Nanobody replacements against a Fusarium cyanovirin-N domain-containing protein

Target, a cyanovirin-N domain-containing protein from Fusarium (possibly one domain of it): MLSKTFFMTLLALGVSAAPLDAEVQKDNLDKRCDWNDLHGQISCGYFSVIMSFDDIKVRGDGWSEKFKIDCSREWSSLSIPRLPWTIEFHPGNACDGTNYDNMWIKYADTTLDIPSDTRCGAVGKNNVLRRCIIADKK

Starting nanobody, numbered sequentially along the chain: QVQLVESGGGLVQPGGSLRLSCAASGFTFSDYSMIWVRQAPGKGPEWIAYISRTGRTHRDDSTKGRFTISRDNAKNTLYLQMTSLKPEDTALYYCARPSVDADDGEYRGPGTQVTVSS

In silico complex, binder last:
Amino acid sequence: MLSKTFFMTLLALGVSAAPLDAEVQKDNLDKRCDWNDLHGQISCGYFSVIMSFDDIKVRGDGWSEKFKIDCSREWSSLSIPRLPWTIEFHPGNACDGTNYDNMWIKYADTTLDIPSDTRCGAVGKNNVLRRCIIADKK
Amino acid sequence: QVQLVESGGGLVQPGGSLRLSCAASGFTFSDYSMIWVRQAPGKGPEWIAYISRTGRTHRDDSTKGRFTISRDNAKNTLYLQMTSLKPEDTALYYCARPSVDADDGEYRGPGTQVTVSS
């Protein structure tokens, strides 16, 4: 593990934004897992949900599933064969195209308010997507 | 394959108007939200306008009232109507489709240059 040396080396080469972002992710995740890219693999008992205003990608170790957001309903049940529970997805203001307010997910005993939960963050160029990391409860 | 191609940029005097177009192909255009982004030399990208699948819009406050985003789903085309243009509006303007599948979170076009100069 080179976290402290890594940070000092990055500071010597310029701004240190990347080590700070990586440190926040490590505080919430198993150290053996790679949580740091938009489309990266998820392992160690977790999966990711990546969201735009229009579609959702759910990704785990070696698999992914994609869904369109259904704005004819207040919420949708996303069934994924590799997960033991369904995902209850609430698109909120994404269906009006304004922001991610009132977007939230329920999965087993886990509830995440997308704009505020520390397991979620803005990703992608222009920060227009959201990504959440969720324990798979297997 | 997703393709977005912008047009309508050019040189315009302060106070002038331009209408940018973005031709979309390779996907069901009406199923997706779209954005306009601009990037001035030496600056980061700036999200300036958004339109949902159903035509609801959101705009950055600094361009409110001067820039109007619209779409024509029958023609697979996104528009940006710009009025009262100012020198600080000089930038490369591109359209994008935010996407969970794209490498950096969006498919974008190459952009069209808008230059506001007297």

All structures and binding outcomes here came from prediction, and none was measured.

Step 1. The starting design received Asp31Asn + Ser52Thr + Glu106Ser. Asp31 (CDR1) had formed a salt bridge with target Lys68, Ser52 (CDR2) had grazed target Asp96 and Gly97, and Glu106 (CDR3) had rested against target Lys125 and hydrogen-bonded to Asn126. The variant ranked worse and was dropped. No reliable pose emerged, so the loss of two acids near target lysines was only a possible explanation.

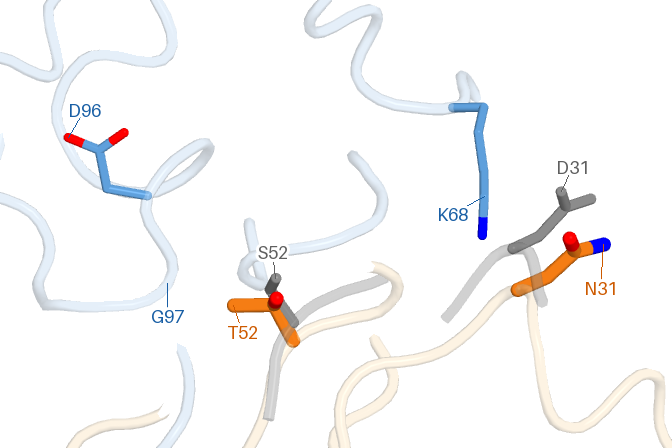
Asp31Asn and Ser52Thr, with old side chains in gray, new ones in orange, and target Lys68, Asp96 and Gly97 in blue. These views use one predicted model apiece and draw its polar contacts as dashes; some don't hold up in repeat predictions, and the text doesn't count them.

Step 2. Pro98Val + Asp103Pro + Asp104Asn altered CDR3. Pro98 had leaned on target Val128, Asp103 had no steady partner, and Asp104 had lain against target Lys125, joined by a backbone hydrogen bond. Predicted affinity was about unchanged, and the starting design stayed. Val98 still met target Val128, while Asn104 lost Lys125. The pose shifted, and new contacts with target Asp96, Thr98 and Asn126 may have offset the losses.

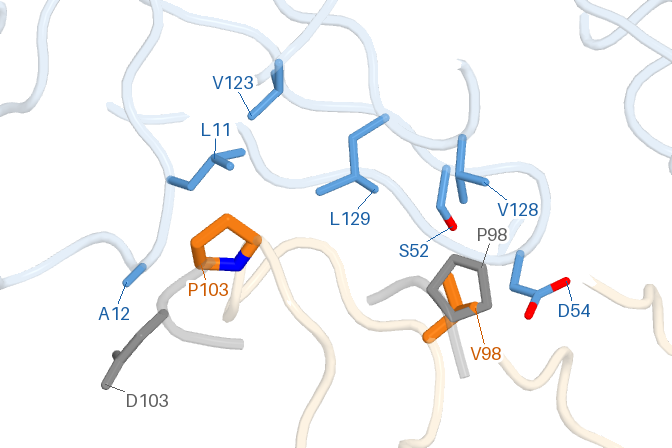
Pro98Val and Asp103Pro, with target residues including Val123, Val128 and Leu129.

Step 3. In CDR2, Tyr50Arg + Thr54Asn replaced a ring lying against target Phe53 and Gly97 and a threonine just reaching target Cys95. The pair was predicted to stabilize the complex and entered the working design. Arg50 kept the Phe53 contact and hydrogen-bonded to the backbone of target Thr98, while binder His58 gained contacts with Gly97 and Thr98. Asn54 remained marginal. Arginine plausibly suited this patch by combining a stem that can pack with a tip that donates hydrogen bonds, although it was not tested alone.

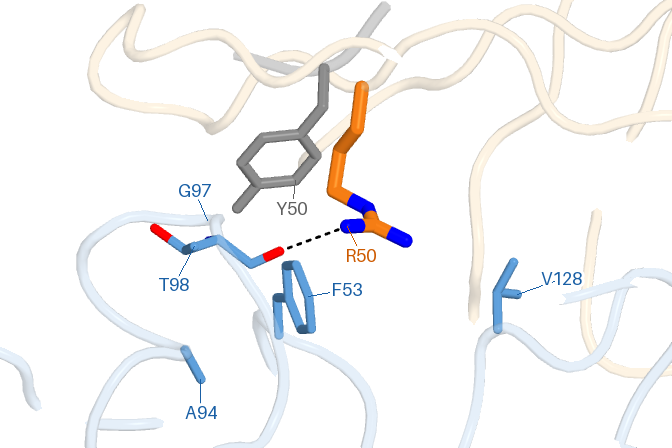
Tyr50Arg, with target Phe53, Gly97 and Thr98.

Step 4. Next came Tyr32Arg + Ile35Ser + Asp103Glu. In CDR1, Tyr32 had brushed target Asp54, Asp55 and Lys66, and Ile35 had brushed target Val128; Asp103 had no lasting contact. Predicted affinity was higher, and this became the working design. Arg32 lay against target Asp54 and formed a salt bridge with Asp55, which also gained hydrogen bonds from binder Ser99 and Val100. Neither Ser35 nor Glu103 engaged the target, suggesting, without proving, that the gain came from a positive charge beside the two acids.

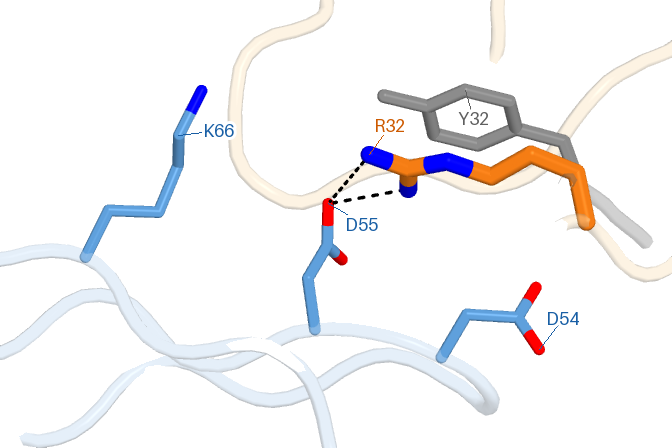
Tyr32Arg, with target Asp54, Asp55 and Lys66.

Step 5. Asp31Ser + Asp104Lys + Gly105Leu replaced the partners of target Lys68 and Lys125, along with a CDR3 glycine skimming target Val128 and Leu129. The variant ranked far lower and was discarded. Leu105 settled against target Val123, Gly124 and Leu129, but the Lys68 salt bridge and hydrogen bonds to Lys125 and Asp55 disappeared. The added packing apparently could not repay those polar losses.

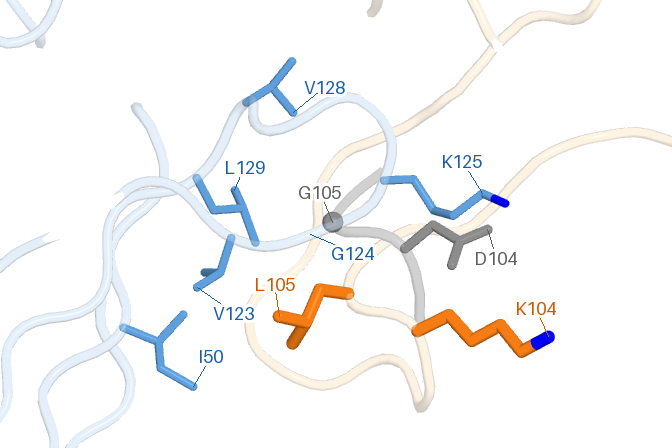
Gly105Leu and Asp104Lys, with target Val123, Gly124, Lys125 and Leu129.

Step 6. Arg32Lys + Asp104Lys exchanged the arginine at target Asp54 and Asp55 and the aspartate at target Lys125. These replacements were predicted to destabilize the complex and were not kept. Lys32 preserved the Asp55 salt bridge but no longer lay against Asp54, and Lys104 only grazed target Gly124. Repulsion from target Lys125 may have contributed.

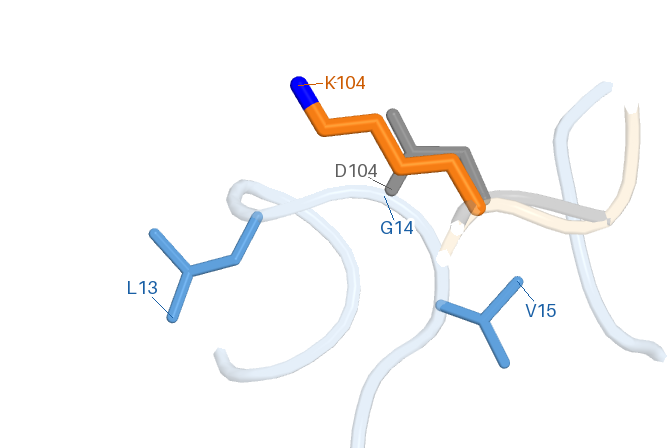
Asp104Lys, with the old binder overlaid on the new pose and target Leu13, Gly14 and Val15 drawn.

Step 7. His58Asn + Ser99Asp changed a CDR2 histidine hydrogen-bonded to target Asp96 and Thr98 and a CDR3 serine hydrogen-bonded to target Asp55. The variant ranked about level, leaving the working design in place. Asn58 bonded to the backbone of target Thr98. Asp99 sat near the like charge of target Asp55, a cost perhaps balanced by a new salt bridge from binder Arg32 to target Asp54.

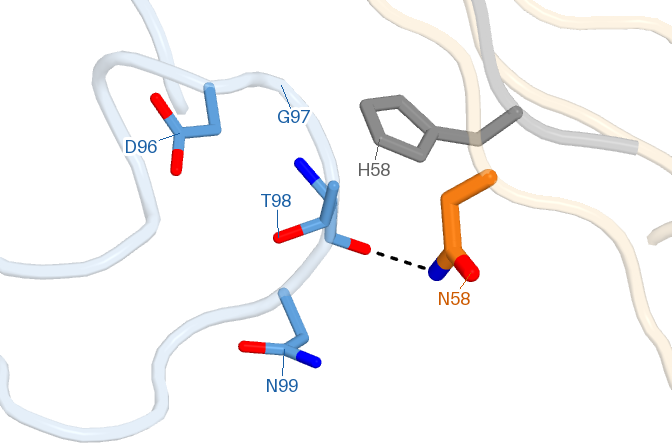
His58Asn, with target Asp96, Gly97, Thr98 and Asn99.

Step 8. Ser99Tyr + Val100Pro replaced two CDR3 residues hydrogen-bonded to target Asp55; Val100 had also nestled among target Ile50, Met51, Ile56, Lys57 and Lys66. By the model, the result was less likely to bind, and it was set aside. Both new residues touched Asp55 without hydrogen bonding, and Pro100 lost the two lysine contacts. Proline has no backbone NH to donate, which probably explained one of the missing bonds.

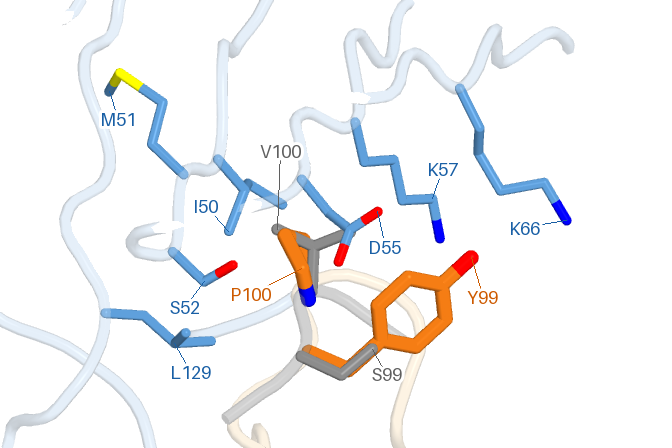
Val100Pro and Ser99Tyr, with target Ile50, Met51, Asp55, Lys57 and Lys66.

Step 9. Before Ser33Asp + Asp104Ser, Ser33 in CDR1 had held target Asp54 through both backbone and side-chain hydrogen bonds, and Asp104 had paired with target Lys125. Predicted affinity was far lower, so neither replacement was retained. The binder could not be placed with confidence. A carboxylate facing target Asp54 would be expected to repel it, but no pose was available to support this.

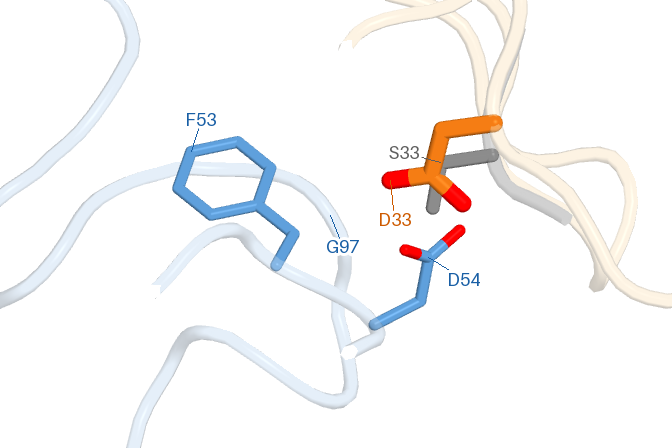
Ser33Asp, with target Phe53, Asp54 and Gly97.

Step 10. Arg32Gly + Gly105Asn replaced the arginine engaging target Asp54 and Asp55 and the glycine beside target Val128 and Leu129. This ranked far worse than the working design, which stood. Gly32 made no salt bridge, and binder Ser99 and Val100 lost their hydrogen bonds to target Asp55. Asn105 pressed against target Gly124 and Leu129. The same hydrogen bonds had vanished in step 5, hinting that a side chain at 105 could disturb CDR3.

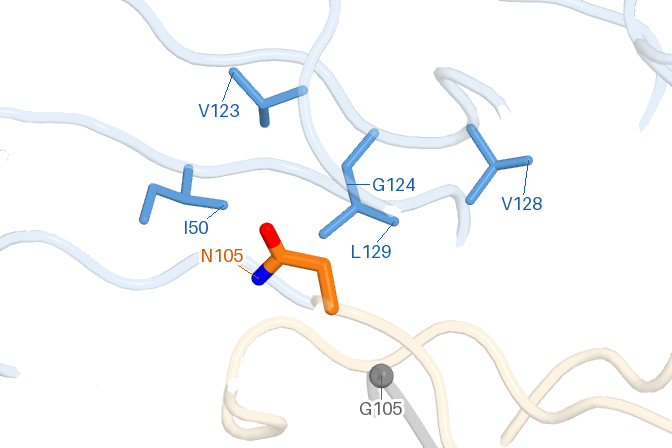
Gly105Asn, with target Gly124, Val128 and Leu129.

Step 11. Arg50Tyr + His58Tyr put aromatic rings where CDR2 had hydrogen-bonded to the target's Asp96 to Thr98 stretch. The pair was predicted to destabilize the complex greatly and was rejected. Tyr50 lay against target Phe53 and Gly97 without arginine's bonds to the backbone, and Tyr58 found no steady partner. This stretch seemed to need hydrogen bonding as well as packing.

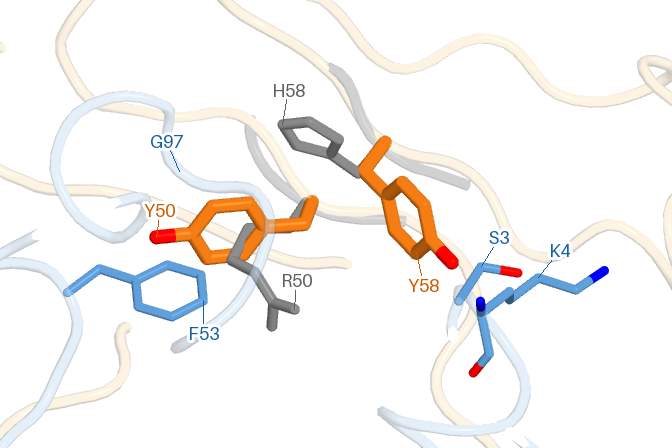
Arg50Tyr and His58Tyr, with the old binder overlaid on the new pose and target residues including Phe53 and Gly97.

Step 12. Ser52Gly + Ser99Asp replaced two binder serines, the first resting on target Asp96 and the second hydrogen-bonded to target Asp55. The variant ranked higher and became the working design. Gly52 made only light contact. Asp99, though close to target Asp55, formed a salt bridge with target Lys66, and binder Arg32 gained one with target Asp54. Since Ser99Asp had brought no net gain in step 7, its value probably depended on the accompanying residues.

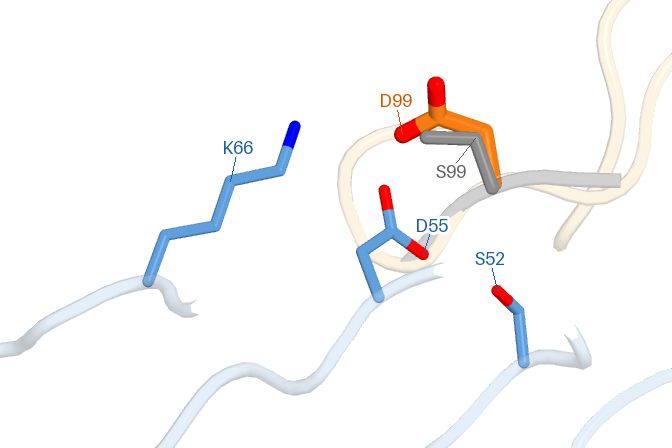
Ser99Asp, with target Ser52, Asp55 and Lys66.

Step 13. Asp31Ser + Asp99Asn neutralized the acids paired with target Lys68 and Lys66. Binding became far less likely by the model, and both aspartates were kept. Asn99 hydrogen-bonded to target Asp55, but both lysine salt bridges were gone, as was the one from binder Arg32 to target Asp54. Relieving repulsion at Asp55 appeared to be worth less than this charge network.

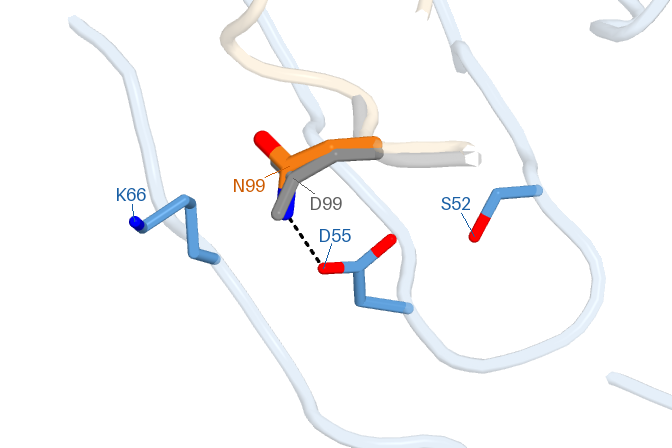
Asp99Asn, with target Ser52, Asp55 and Lys66.

Step 14. Arg56Lys + His58Tyr changed CDR2 residues resting on target Asp96 and Thr98, respectively. Predicted affinity hardly moved, and the working design was retained. Lys56 formed a salt bridge with target Asp96, and both new residues touched Thr98. Tyrosine was therefore tolerable at 58 here, pointing to Arg50Tyr as the likelier cause of the loss in step 11.

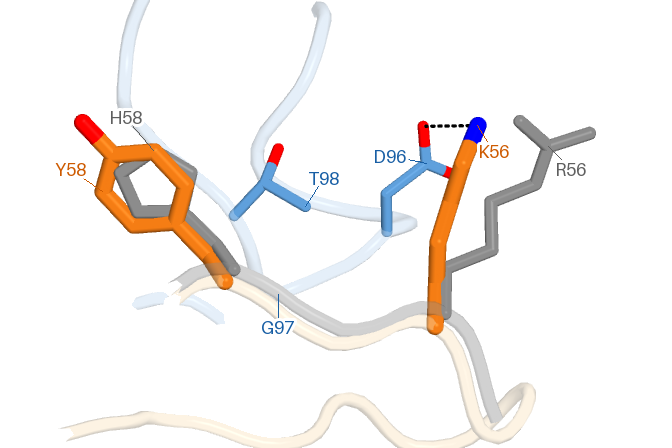
His58Tyr and Arg56Lys, with target Asp96, Gly97 and Thr98.

Step 15. Arg32Tyr + Arg50Tyr + Gly52Tyr followed. Arg32 had bridged target Asp54 and Asp55, Arg50 had engaged target Phe53, Gly97 and Thr98, and Gly52 had skimmed target Asp96 and Gly97. The design ranked far lower and was dropped. Tyr52 lay against target Phe53, Ala94, Cys95 and Gly97, but the arginines' salt bridges and hydrogen bonds disappeared, along with binder Asp99's bridge to target Lys66. Aromatic packing again seemed a poor substitute for polar pairing.

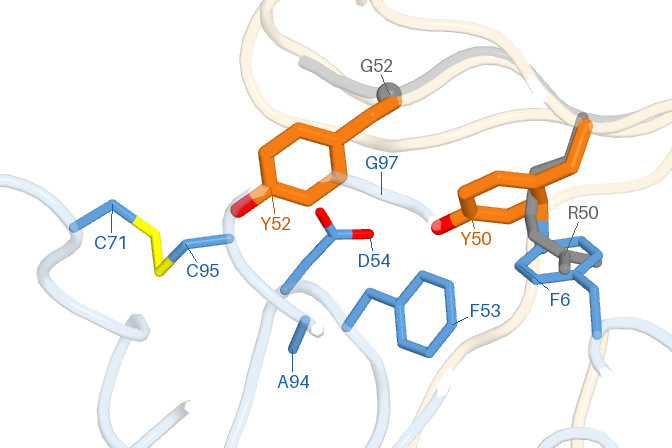
Gly52Tyr and Arg50Tyr, with the old binder overlaid on the new pose and target residues including Phe53, Ala94, Cys95 and Gly97.

Step 16. Asp99Ile + Gly105Gln replaced the acid paired with target Lys66 and the glycine near target Leu38, Val128 and Leu129. A large destabilization of the complex was predicted, and the working design stayed. Ile99 and Gln105 scarcely reached the target, and binder Arg32 and Arg53 each lost a contact with target Asp54. Binder Glu103 now met target Ile50 and Lys125, suggesting a CDR3 rearrangement that did not make up for the lost salt bridges.

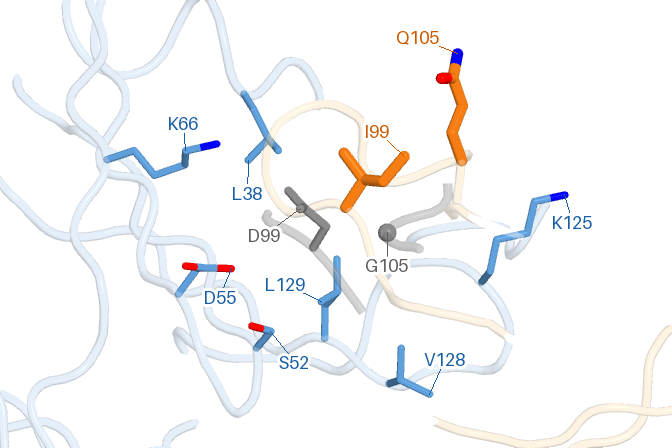
Asp99Ile and Gly105Gln, with target Asp55, Lys66, Lys125 and Leu129.

Step 17. Asp31Glu + Arg53Asn + Asp101Leu touched all three CDRs. Asp31 had paired with target Lys68, and Asp101 with target Lys57 and Lys66. Arg53 had bridged to target Asp54, touched Cys71 and bonded to the Ile69 backbone. Predicted affinity was much lower, and the variant was discarded. Glu31 kept its salt bridge, but Asn53 made only faint contact, and Leu101 lay against the lysines without balancing their charge. The replacements at 53 and 101 were the likelier causes, though their effects could not be separated.

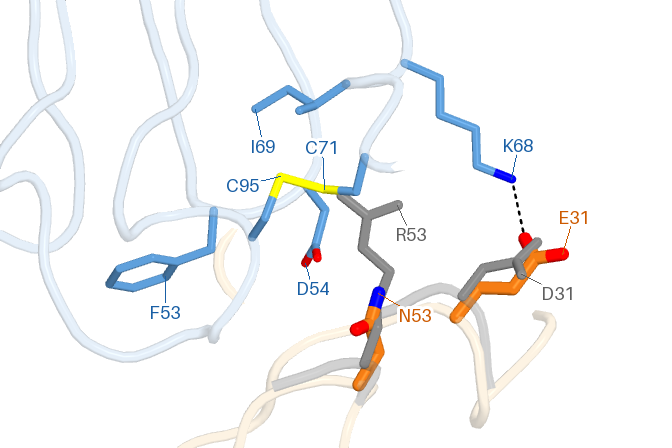
Arg53Asn and Asp31Glu, with target Asp54, Lys68, Ile69 and Cys71.

The best design was that of step 12, which ranked far better than the start and had a confidently predicted interface. It carried Tyr32Arg + Ile35Ser + Tyr50Arg + Ser52Gly + Thr54Asn + Ser99Asp + Asp103Glu.

Final sequence: QVQLVESGGGLVQPGGSLRLSCAASGFTFSDRSMSWVRQAPGKGPEWIARIGRNGRTHRDDSTKGRFTISRDNAKNTLYLQMTSLKPEDTALYYCARPDVDAEDGEYRGPGTQVTVSS

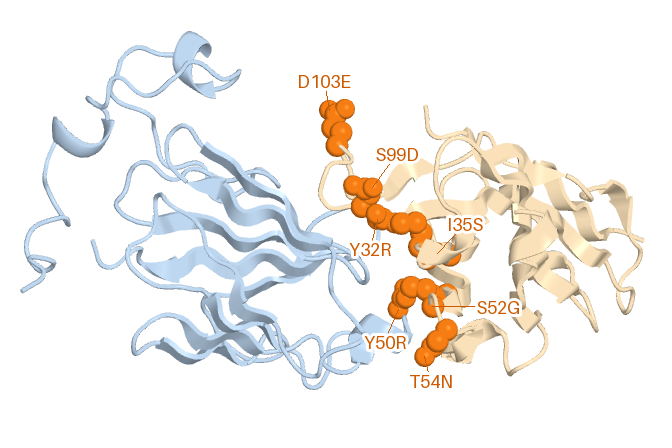
The whole final complex, with the target pale blue, the binder pale orange and side chains that differ from the start as orange spheres.

Overall, the predictions favored a binder that matched the target's neighboring acidic and basic patches, although every step combined replacements and individual roles remained inferences. Target Asp54 and Asp55 were best met by binder Arg32 and Arg53, with the small hydrogen-bond donor Ser33. The target's lysines favored binder acids: Asp31 for Lys68, Asp99 for Lys66, Asp101 for Lys57 and Lys66, and Asp104 for Lys125. Binder Arg50 supplied packing on target Phe53 and hydrogen bonds to the Gly97 and Thr98 backbone, while binder Val100 combined hydrophobic contact around target Ile50, Met51 and Ile56 with a backbone bond to Asp55.

Binder positions 56, 58 and 103 appeared more tolerant. The predictions disfavored designs with an acid at 33, proline at 100, lysine at 104 or any of the larger residues tried in place of Gly105, and above all those that traded salt bridges and hydrogen bonds for extra packing.